The target is a Gammaproteobacterial REP-associated tyrosine transposase, possibly just one domain of it: MSRYRRAHVPGATYFFTVNLLNRRSDLLVRHVDLLRETVRATRSRHPFHIDAWVVLPDHMHCVWTLPDGNADFALRWKVIKFAFARRLPKTEILTATQRSRGERGIWQRRYWEHLIQDELDYRHHVDYVHRKYAIHEHHLLTAGCFV

The starting binder is a nanobody, numbered sequentially along its chain: QVQLQESGGGLVQAGGSLTLSCAVSGLTSSVNALGWFRQAPGKEREFVAAIDTISSSTYYTDSVKGRFTISRDNAKNTVFLQMNSLKPEDTAVYYCAAFSGGTSSFDFGVDAVDYWGQGTQVTVSS

The two are predicted to dock like this:
Amino acid sequence: MSRYRRAHVPGATYFFTVNLLNRRSDLLVRHVDLLRETVRATRSRHPFHIDAWVVLPDHMHCVWTLPDGNADFALRWKVIKFAFARRLPKTEILTATQRSRGERGIWQRRYWEHLIQDELDYRHHVDYVHRKYAIHEHHLLTAGCFV
Amino acid sequence: QVQLQESGGGLVQAGGSLTLSCAVSGLTSSVNALGWFRQAPGKEREFVAAIDTISSSTYYTDSVKGRFTISRDNAKNTVFLQMNSLKPEDTAVYYCAAFSGGTSSFDFGVDAVDYWGQGTQVTVSS
């Protein structure tokens, strides 16, 4: 039994929550431009449509639609997480654990994945992402939608 | 920080009903589901039920389907587990749980739980 085998649907739409390992960090918003660049570079090699994406200080939520014939969101996350962690300024790598573990010292290893079931489910998740963006833009001055 | 406080446990006869409550405070947007686990004496903690915080979709382990119902009162930040047709094998400590670690909406394991309640004892007598 594997949780990822049941989510392997080519061309489908997925909701994700992805967390930093340090849940008190604001690293994602401090380096949101690096994250944007990393996502753009990843999409160039491994296309997917961004339906919605919000970046919060220590986690992010997004809705992606994968291309027809492709269900490999795990590869896309692997590339994004690795590229972001590798390109962080050395001033952000503060512990021996972070230095020795690479991207696993930055990111929580697992992430929440949800296969969007229908139009109502899609709307619920996209509205959720937009609501989180609106709240944090008001209060934290960060978070952007990726286009 | 997320805090979970269970209540409503107790002693009940087989065939009876009981409602567990979990008061949730400090809920963050990184929490994708709330739910219940249970641990019988000498056994590992096992998944019982979960509710998705966005869609309100519900999930149950097979042994409780049709007997237990999970629900949520968003206004009060409270999660409920309605337990009907209770059996002696339902005897366990029941734990409220919050899922912000990695899982899929169809695969709820203990390793996906970031926050646990203290537990409430449910005892079903024959």
């Amino acid at each position: 039994m594997s949780r990822y085998r049941r989510a392997h649907v080519p061309g489908a739409t997925y909701f994700f929550t992805v967390n930093l390992l340090n849940r008190r960090s604001d690293l994602l918003v401090r380096h949101v431009d690096l994250l944007r660049e990393t996502v753009r570079a990843t999409r160039s090699r491994h296309p997917f449509h961004i339906d919605a994406w919000v970046v919060l200080p220590d986690h992010m939520h997004c809705v992606w639609t994968l291309p027809d014939g492709n269900a490999d969101f795990a590869l896309r996350w692997k590339v994004i997480k690795f590229a972001f962690a590798r390109r962080l300024p050395k001033t952000e790598i503060l512990t021996a654990t972070q230095r020795s573990r690479g991207e696993r010292g930055i990111w929580q290893r697992r992430y929440w994945e949800h296969l969007i079931q229908d139009e109502l489910d899609y709307r619920h998740h996209v509205d959720y992402v937009h609501r989180k963006y609106a709240i944090h833009e008001h209060h934290l001055l960060t978070a952007g939608c990726f286009v | 920080q997320v805090q979970l406080q269970e209540s409503g446990g107790g002693l009940v006869q087989a065939g009876g009903s009981l409602t567990l409550s979990c008061a949730v405070s400090g809920l963050t947007s990184s929490v994708n589901a709330l739910g219940w686990f249970r641990q019988a004496p000498g056994k590992e903690r096992e998944f019982v039920a979960a509710i998705d915080t966005i869609s309100s979709s519900t999930y149950y382990t097979d042994s409780v389907k049709g007997r237990f119902t999970i629900s949520r009162d968003n206004a009060k930040n409270t999660v409920f587990l309605q337990m009907n047709s209770l059996k002696p094998e339902d005897t366990a400590v029941y734990y409220c749980a919050a899922f912000s670690g990695g899982t899929s909406s169809f695969d709820f394991g203990v390793d996906a739980v970031d926050y646990w309640g203290q537990g409430t004892q449910v005892t079903v007598s024959s």

Every structure and outcome here comes from a model's prediction, not from an experiment.

Step 1. What happens when the binder's CDR3 takes two mutations, Thr103 to Ser and Ser105 to Lys?

Result: The pair is predicted to strengthen binding and is kept. The contacts do not explain why. Position 103 loses backbone hydrogen bonds to the target's Tyr111 and Glu113, and position 105 leaves target residues Trp112, Glu113 and His114, although binder Ser100 gains a hydrogen bond to target Gln108.

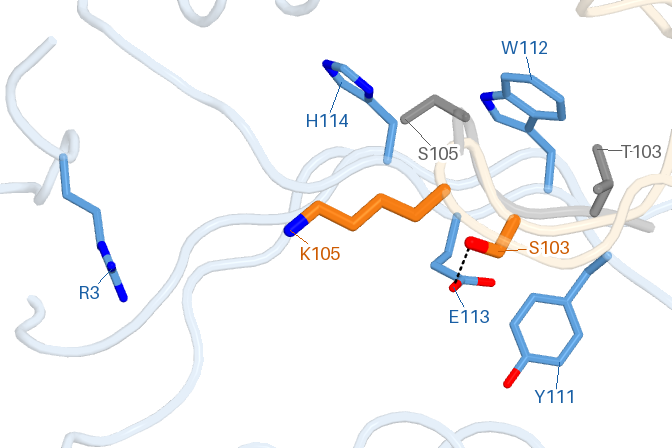
Thr103 to Ser and Ser105 to Lys near target Trp112, Glu113 and His114, with old side chains gray, new ones orange and target residues blue. In every panel, a dashed line is a polar contact in that particular model; the description keeps to bonds found in a majority of the models.

Step 2. How does the binder respond to Ser30 to Asp in CDR1 with Gly101 to Trp in CDR3?

Result: The variant is expected to be a much weaker binder, and is dropped. No reliable pose emerges. Ser30 rested against target His59, while Gly101 grazed target Arg110, Tyr111 and Trp112. Either the new charge or the bulky ring may fit poorly.

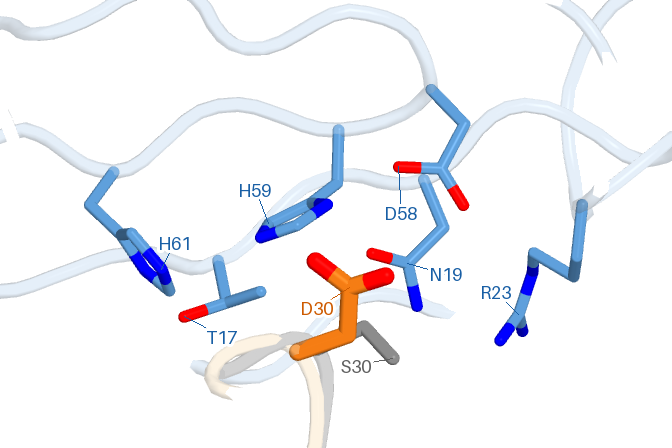
Ser30 to Asp, overlaid on the earlier pose near target Asn19, Asp58 and His59.

Step 3. What follows from Ala33 to Tyr in CDR1 and Asp107 to Asn in CDR3?

Result: These mutations are predicted to destabilize the complex and are discarded. The binder docks differently. Ala33 lay against target Trp112, whereas Tyr33 hydrogen-bonds to target His49 and the Ile50 backbone, perhaps because its ring cannot fit the original spot. Neutral Asn107 loses the salt bridge to target Arg110.

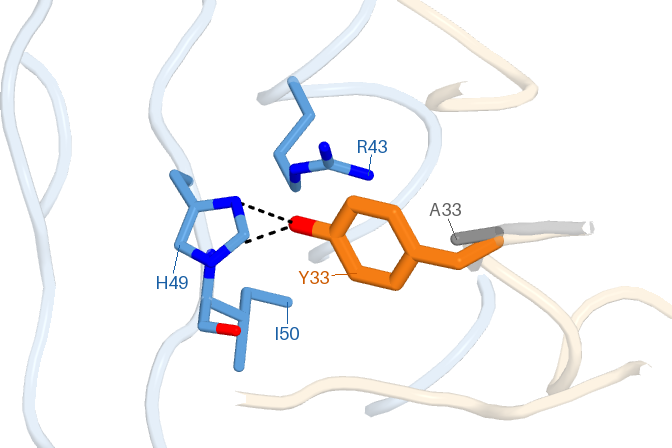
Ala33 to Tyr near target His49 and Ile50, with the old binder overlaid on the new pose.

Step 4. What does Ser55 to Asn do in CDR2?

Result: This mutation is expected to enhance affinity and joins the best design so far. Serine only brushed the target, but the longer amide hydrogen-bonds to its Asp121 and rests against its His125, probably reaching a partner that serine could not. Binder Gly102 and Ser104 also gain hydrogen bonds to the target's strand, though two others to the target are lost elsewhere.

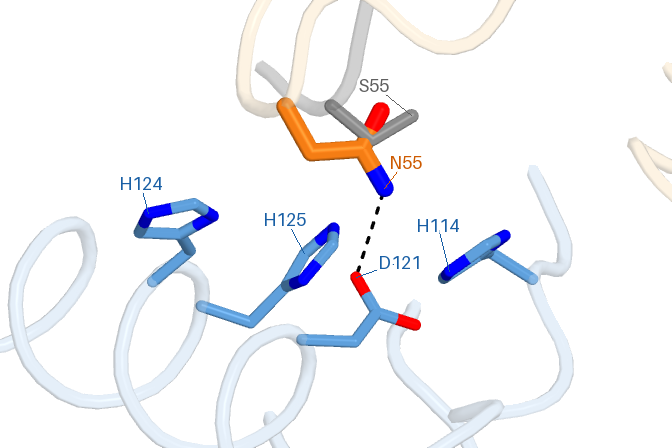
Ser55 to Asn beside target Asp121 and His125.

Step 5. How do Ser100 to Thr and Phe106 to Gly, both in CDR3, affect the complex?

Result: Together they are computed to be favorable, and both carry forward. Thr100 keeps the hydrogen bond to target Gln108 and adds backbone bonds to Gln108 and Asn19. Its branched side chain may steady the loop. Position 106 has no lasting target contact either way, but glycine could alter the loop's shape, so the credit cannot be assigned.

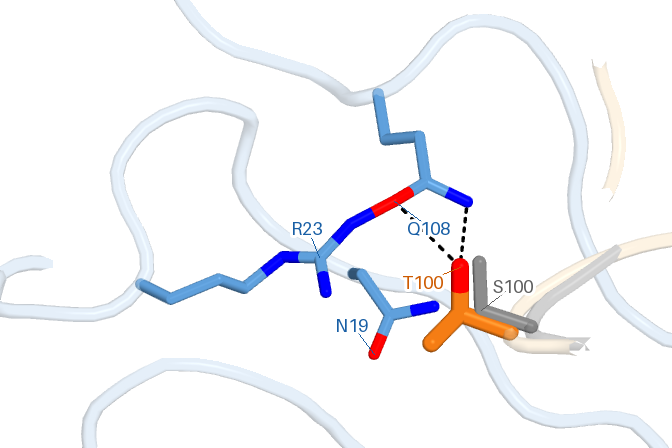
Ser100 to Thr near target Asn19, Arg23 and Gln108.

Step 6. What is the effect of Asn55 to Gly in CDR2 with Phe99 to Ile in CDR3?

Result: A large drop in affinity is predicted, so neither stays. Glycine has no side chain to bond with target Asp121 and only skims His125. Position 99 makes no stable target contact but may support CDR3, where Gly102 and Ser103 now lose hydrogen bonds to target Glu113.

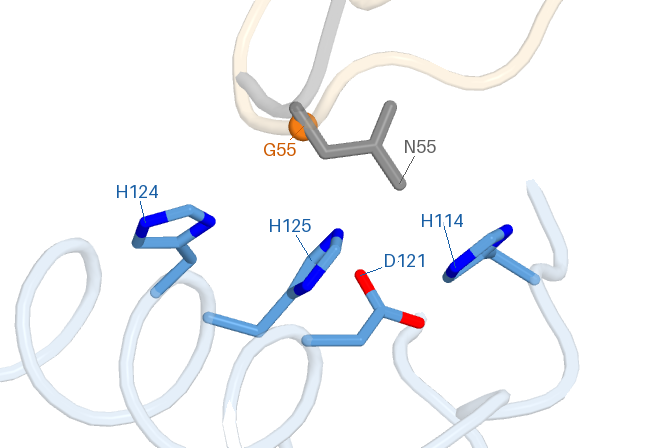
Asn55 to Gly near target Asp121, His124 and His125.

Step 7. What comes of Ser30 to Val in CDR1 and Asp114 to Glu in CDR3?

Result: This variant is expected to be a stronger binder and becomes the best design so far. Val30 keeps the contact with target His59 and also nestles against Asn19, while Glu114 preserves the salt bridge to target Arg23. A compact nonpolar group may fill the space better than serine, though glutamate's longer reach could also contribute.

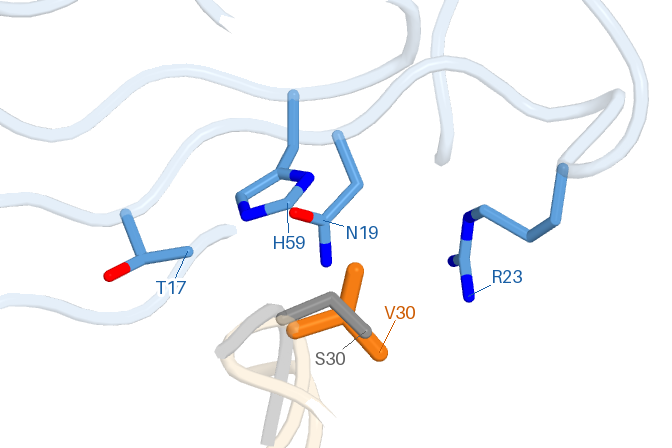
Ser30 to Val beside target Asn19 and His59.

Step 8. How does Asn32 to His in CDR1 fare alongside Asp107 to Gln in CDR3?

Result: The combination is predicted to weaken binding and is set aside. His32 still hydrogen-bonds to target Thr17, and its ring adds contacts with Phe15 and Tyr128. However, Gln107 gives up the salt bridge to target Arg110, and binder Thr100 and Gly102 lose hydrogen bonds. The larger ring may nudge CDR3 out of place.

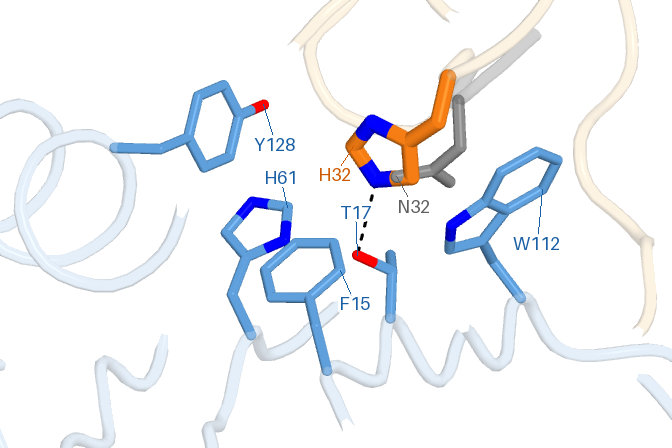
Asn32 to His among target Phe15, Thr17, Trp112 and Tyr128.

Step 9. What does Asp107 to Tyr do on its own in CDR3?

Result: Predicted affinity is essentially unchanged, and Asp107 stays. Tyrosine trades the salt bridge with target Arg110 for packing against target Arg3 and Tyr4. The bridge therefore seems replaceable, at least when another contact compensates, which neither Asn107 nor Gln107 provided.

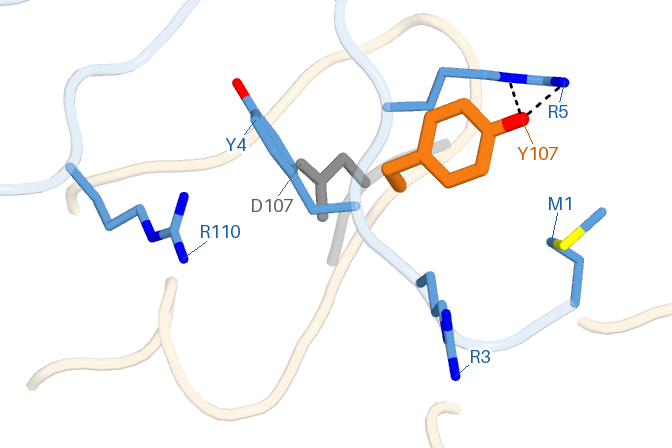
Asp107 to Tyr with target Arg3, Tyr4 and Arg110.

Step 10. What happens with Val30 to Leu in CDR1 and Ser103 to His in CDR3?

Result: The pair is computed to be highly unfavorable and is not kept. Leu30 retains valine's contacts and also reaches target Arg23, but His103 loses the hydrogen bond to target Glu113. Binder Asp107 and Asp111 lose salt bridges to target Arg110 and Arg109, respectively. Extra bulk at either position may displace CDR3.

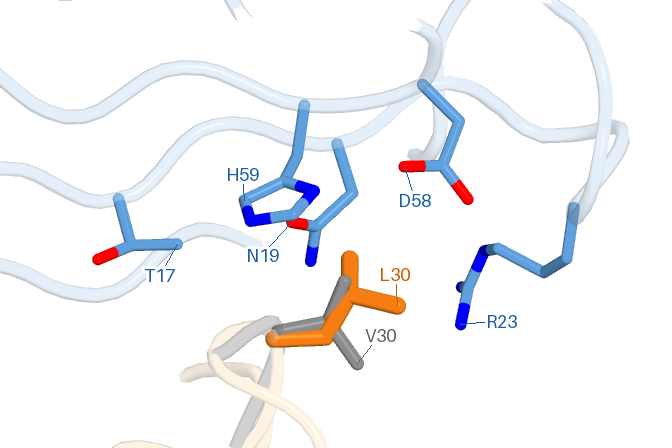
Val30 to Leu near target Asn19, Arg23 and His59.

Step 11. How do Val30 to Gln in CDR1 and Asn55 to Phe in CDR2 change things?

Result: They are expected to reduce affinity, and both are dropped. Gln30 keeps valine's contacts and adds a hydrogen bond to target Asp58. Phe55 lies against target Leu120, Asp121 and His124, but cannot hydrogen-bond to Asp121. Losing that bond is a plausible cause, consistent with the serine and glycine variants.

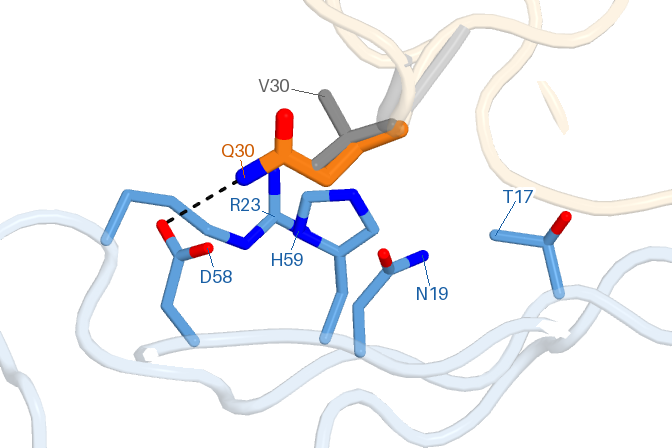
Val30 to Gln near target Asn19, Asp58 and His59.

Step 12. What follows from Asn32 to Asp in CDR1 with Ile54 to Val in CDR2?

Result: The complex is predicted to be greatly destabilized, so neither is retained. The model finds no convincing pose. Asp32 would put a charge where neutral asparagine met target Thr17 and Trp112. Val54 would offer less nonpolar surface to target Phe15, His125 and Tyr128. Either could be responsible.

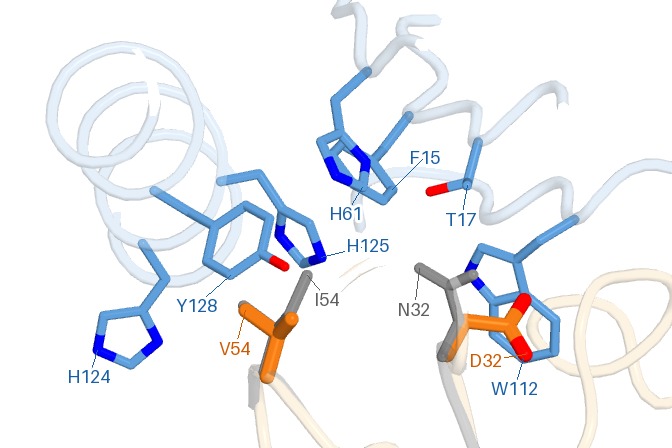
Ile54 to Val and Asn32 to Asp, overlaid on the earlier pose near target Phe15, Thr17, Trp112 and Tyr128.

Step 13. What is the effect of Thr100 to Tyr in CDR3?

Result: This mutation alone is predicted to weaken binding sharply, and Thr100 stays. No dependable pose remains. Threonine hydrogen-bonded to target Gln108 through both side chain and backbone. Since serine also fits here, tyrosine is probably too large.

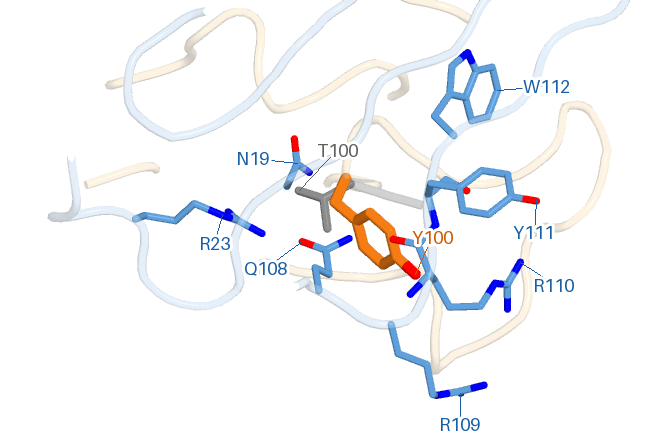
Thr100 to Tyr, overlaid on the earlier pose near target Asn19, Gln108 and Arg110.

Step 14. How does CDR3 respond to Ser104 to Leu and Phe108 to Leu?

Result: The pair is computed to be about neutral and is not adopted. Leu104 still touches target Trp112 but loses serine's hydrogen bonds to Glu113, His114 and Leu115. Leu108 only grazes the tryptophan that phenylalanine leaned on. The contacts do not explain why these losses cost so little.

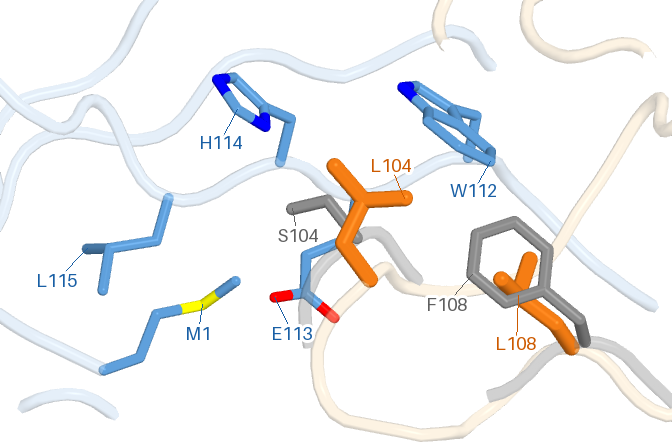
Ser104 to Leu and Phe108 to Leu near target Trp112, Glu113 and His114.

Step 15. What comes of Ser29 to Asn in CDR1 and Ile54 to Leu in CDR2?

Result: A much weaker binder is expected, and the variant is discarded. Asn29 exchanges hydrogen bonds with target His59 and His61 for a backbone bond to Tyr128. Leu54 keeps target His125 and Tyr128 but loses Phe15, and neighboring binder residues lose contacts too. Serine's short reach, isoleucine's shape or both may matter.

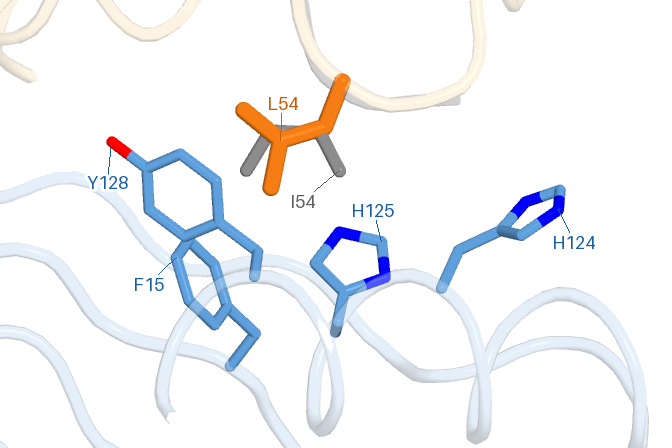
Ile54 to Leu among target Phe15, His125 and Tyr128.

The best design overall comes from step 7 and carries the mutations of steps 1, 4, 5 and 7. It is predicted to bind far more strongly than the starting nanobody, with a confidently modelled interface: QVQLQESGGGLVQAGGSLTLSCAVSGLTSVVNALGWFRQAPGKEREFVAAIDTINSSTYYTDSVKGRFTISRDNAKNTVFLQMNSLKPEDTAVYYCAAFTGGSSKGDFGVDAVEYWGQGTQVTVSS

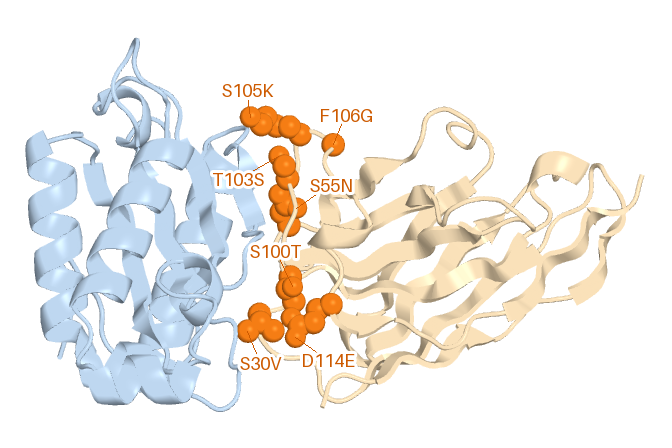
The final complex, with the target pale blue, the binder pale orange and the mutated side chains as orange spheres.

The predictions favor a binder whose CDR3 runs along the target's Tyr111 to Leu115 stretch, pairing backbone to backbone through Gly102 and Ser104. Small hydroxyl side chains suit binder positions 100 and 103, facing target Gln108 and Glu113. Acidic binder residues 107, 111 and 114 meet the target's arginines, though tyrosine can stand in at 107, and leucines at 104 and 108 are tolerated together.

In CDR1, the predictions favor Ser29 against target His59 and His61, compact Val30 beside Asn19, neutral Asn32 at Thr17 and small Ala33 against Trp112. In CDR2, they favor Ile54 against target Phe15, His125 and Tyr128, and Asn55 donating a hydrogen bond to Asp121.

The clearest thing to avoid is a large ring at binder position 100. Paired mutations also caution, less directly, against bulk at 33, 101 or 103, negative charge at 30 or 32, reshaping Ile54 and removing the amide at 55.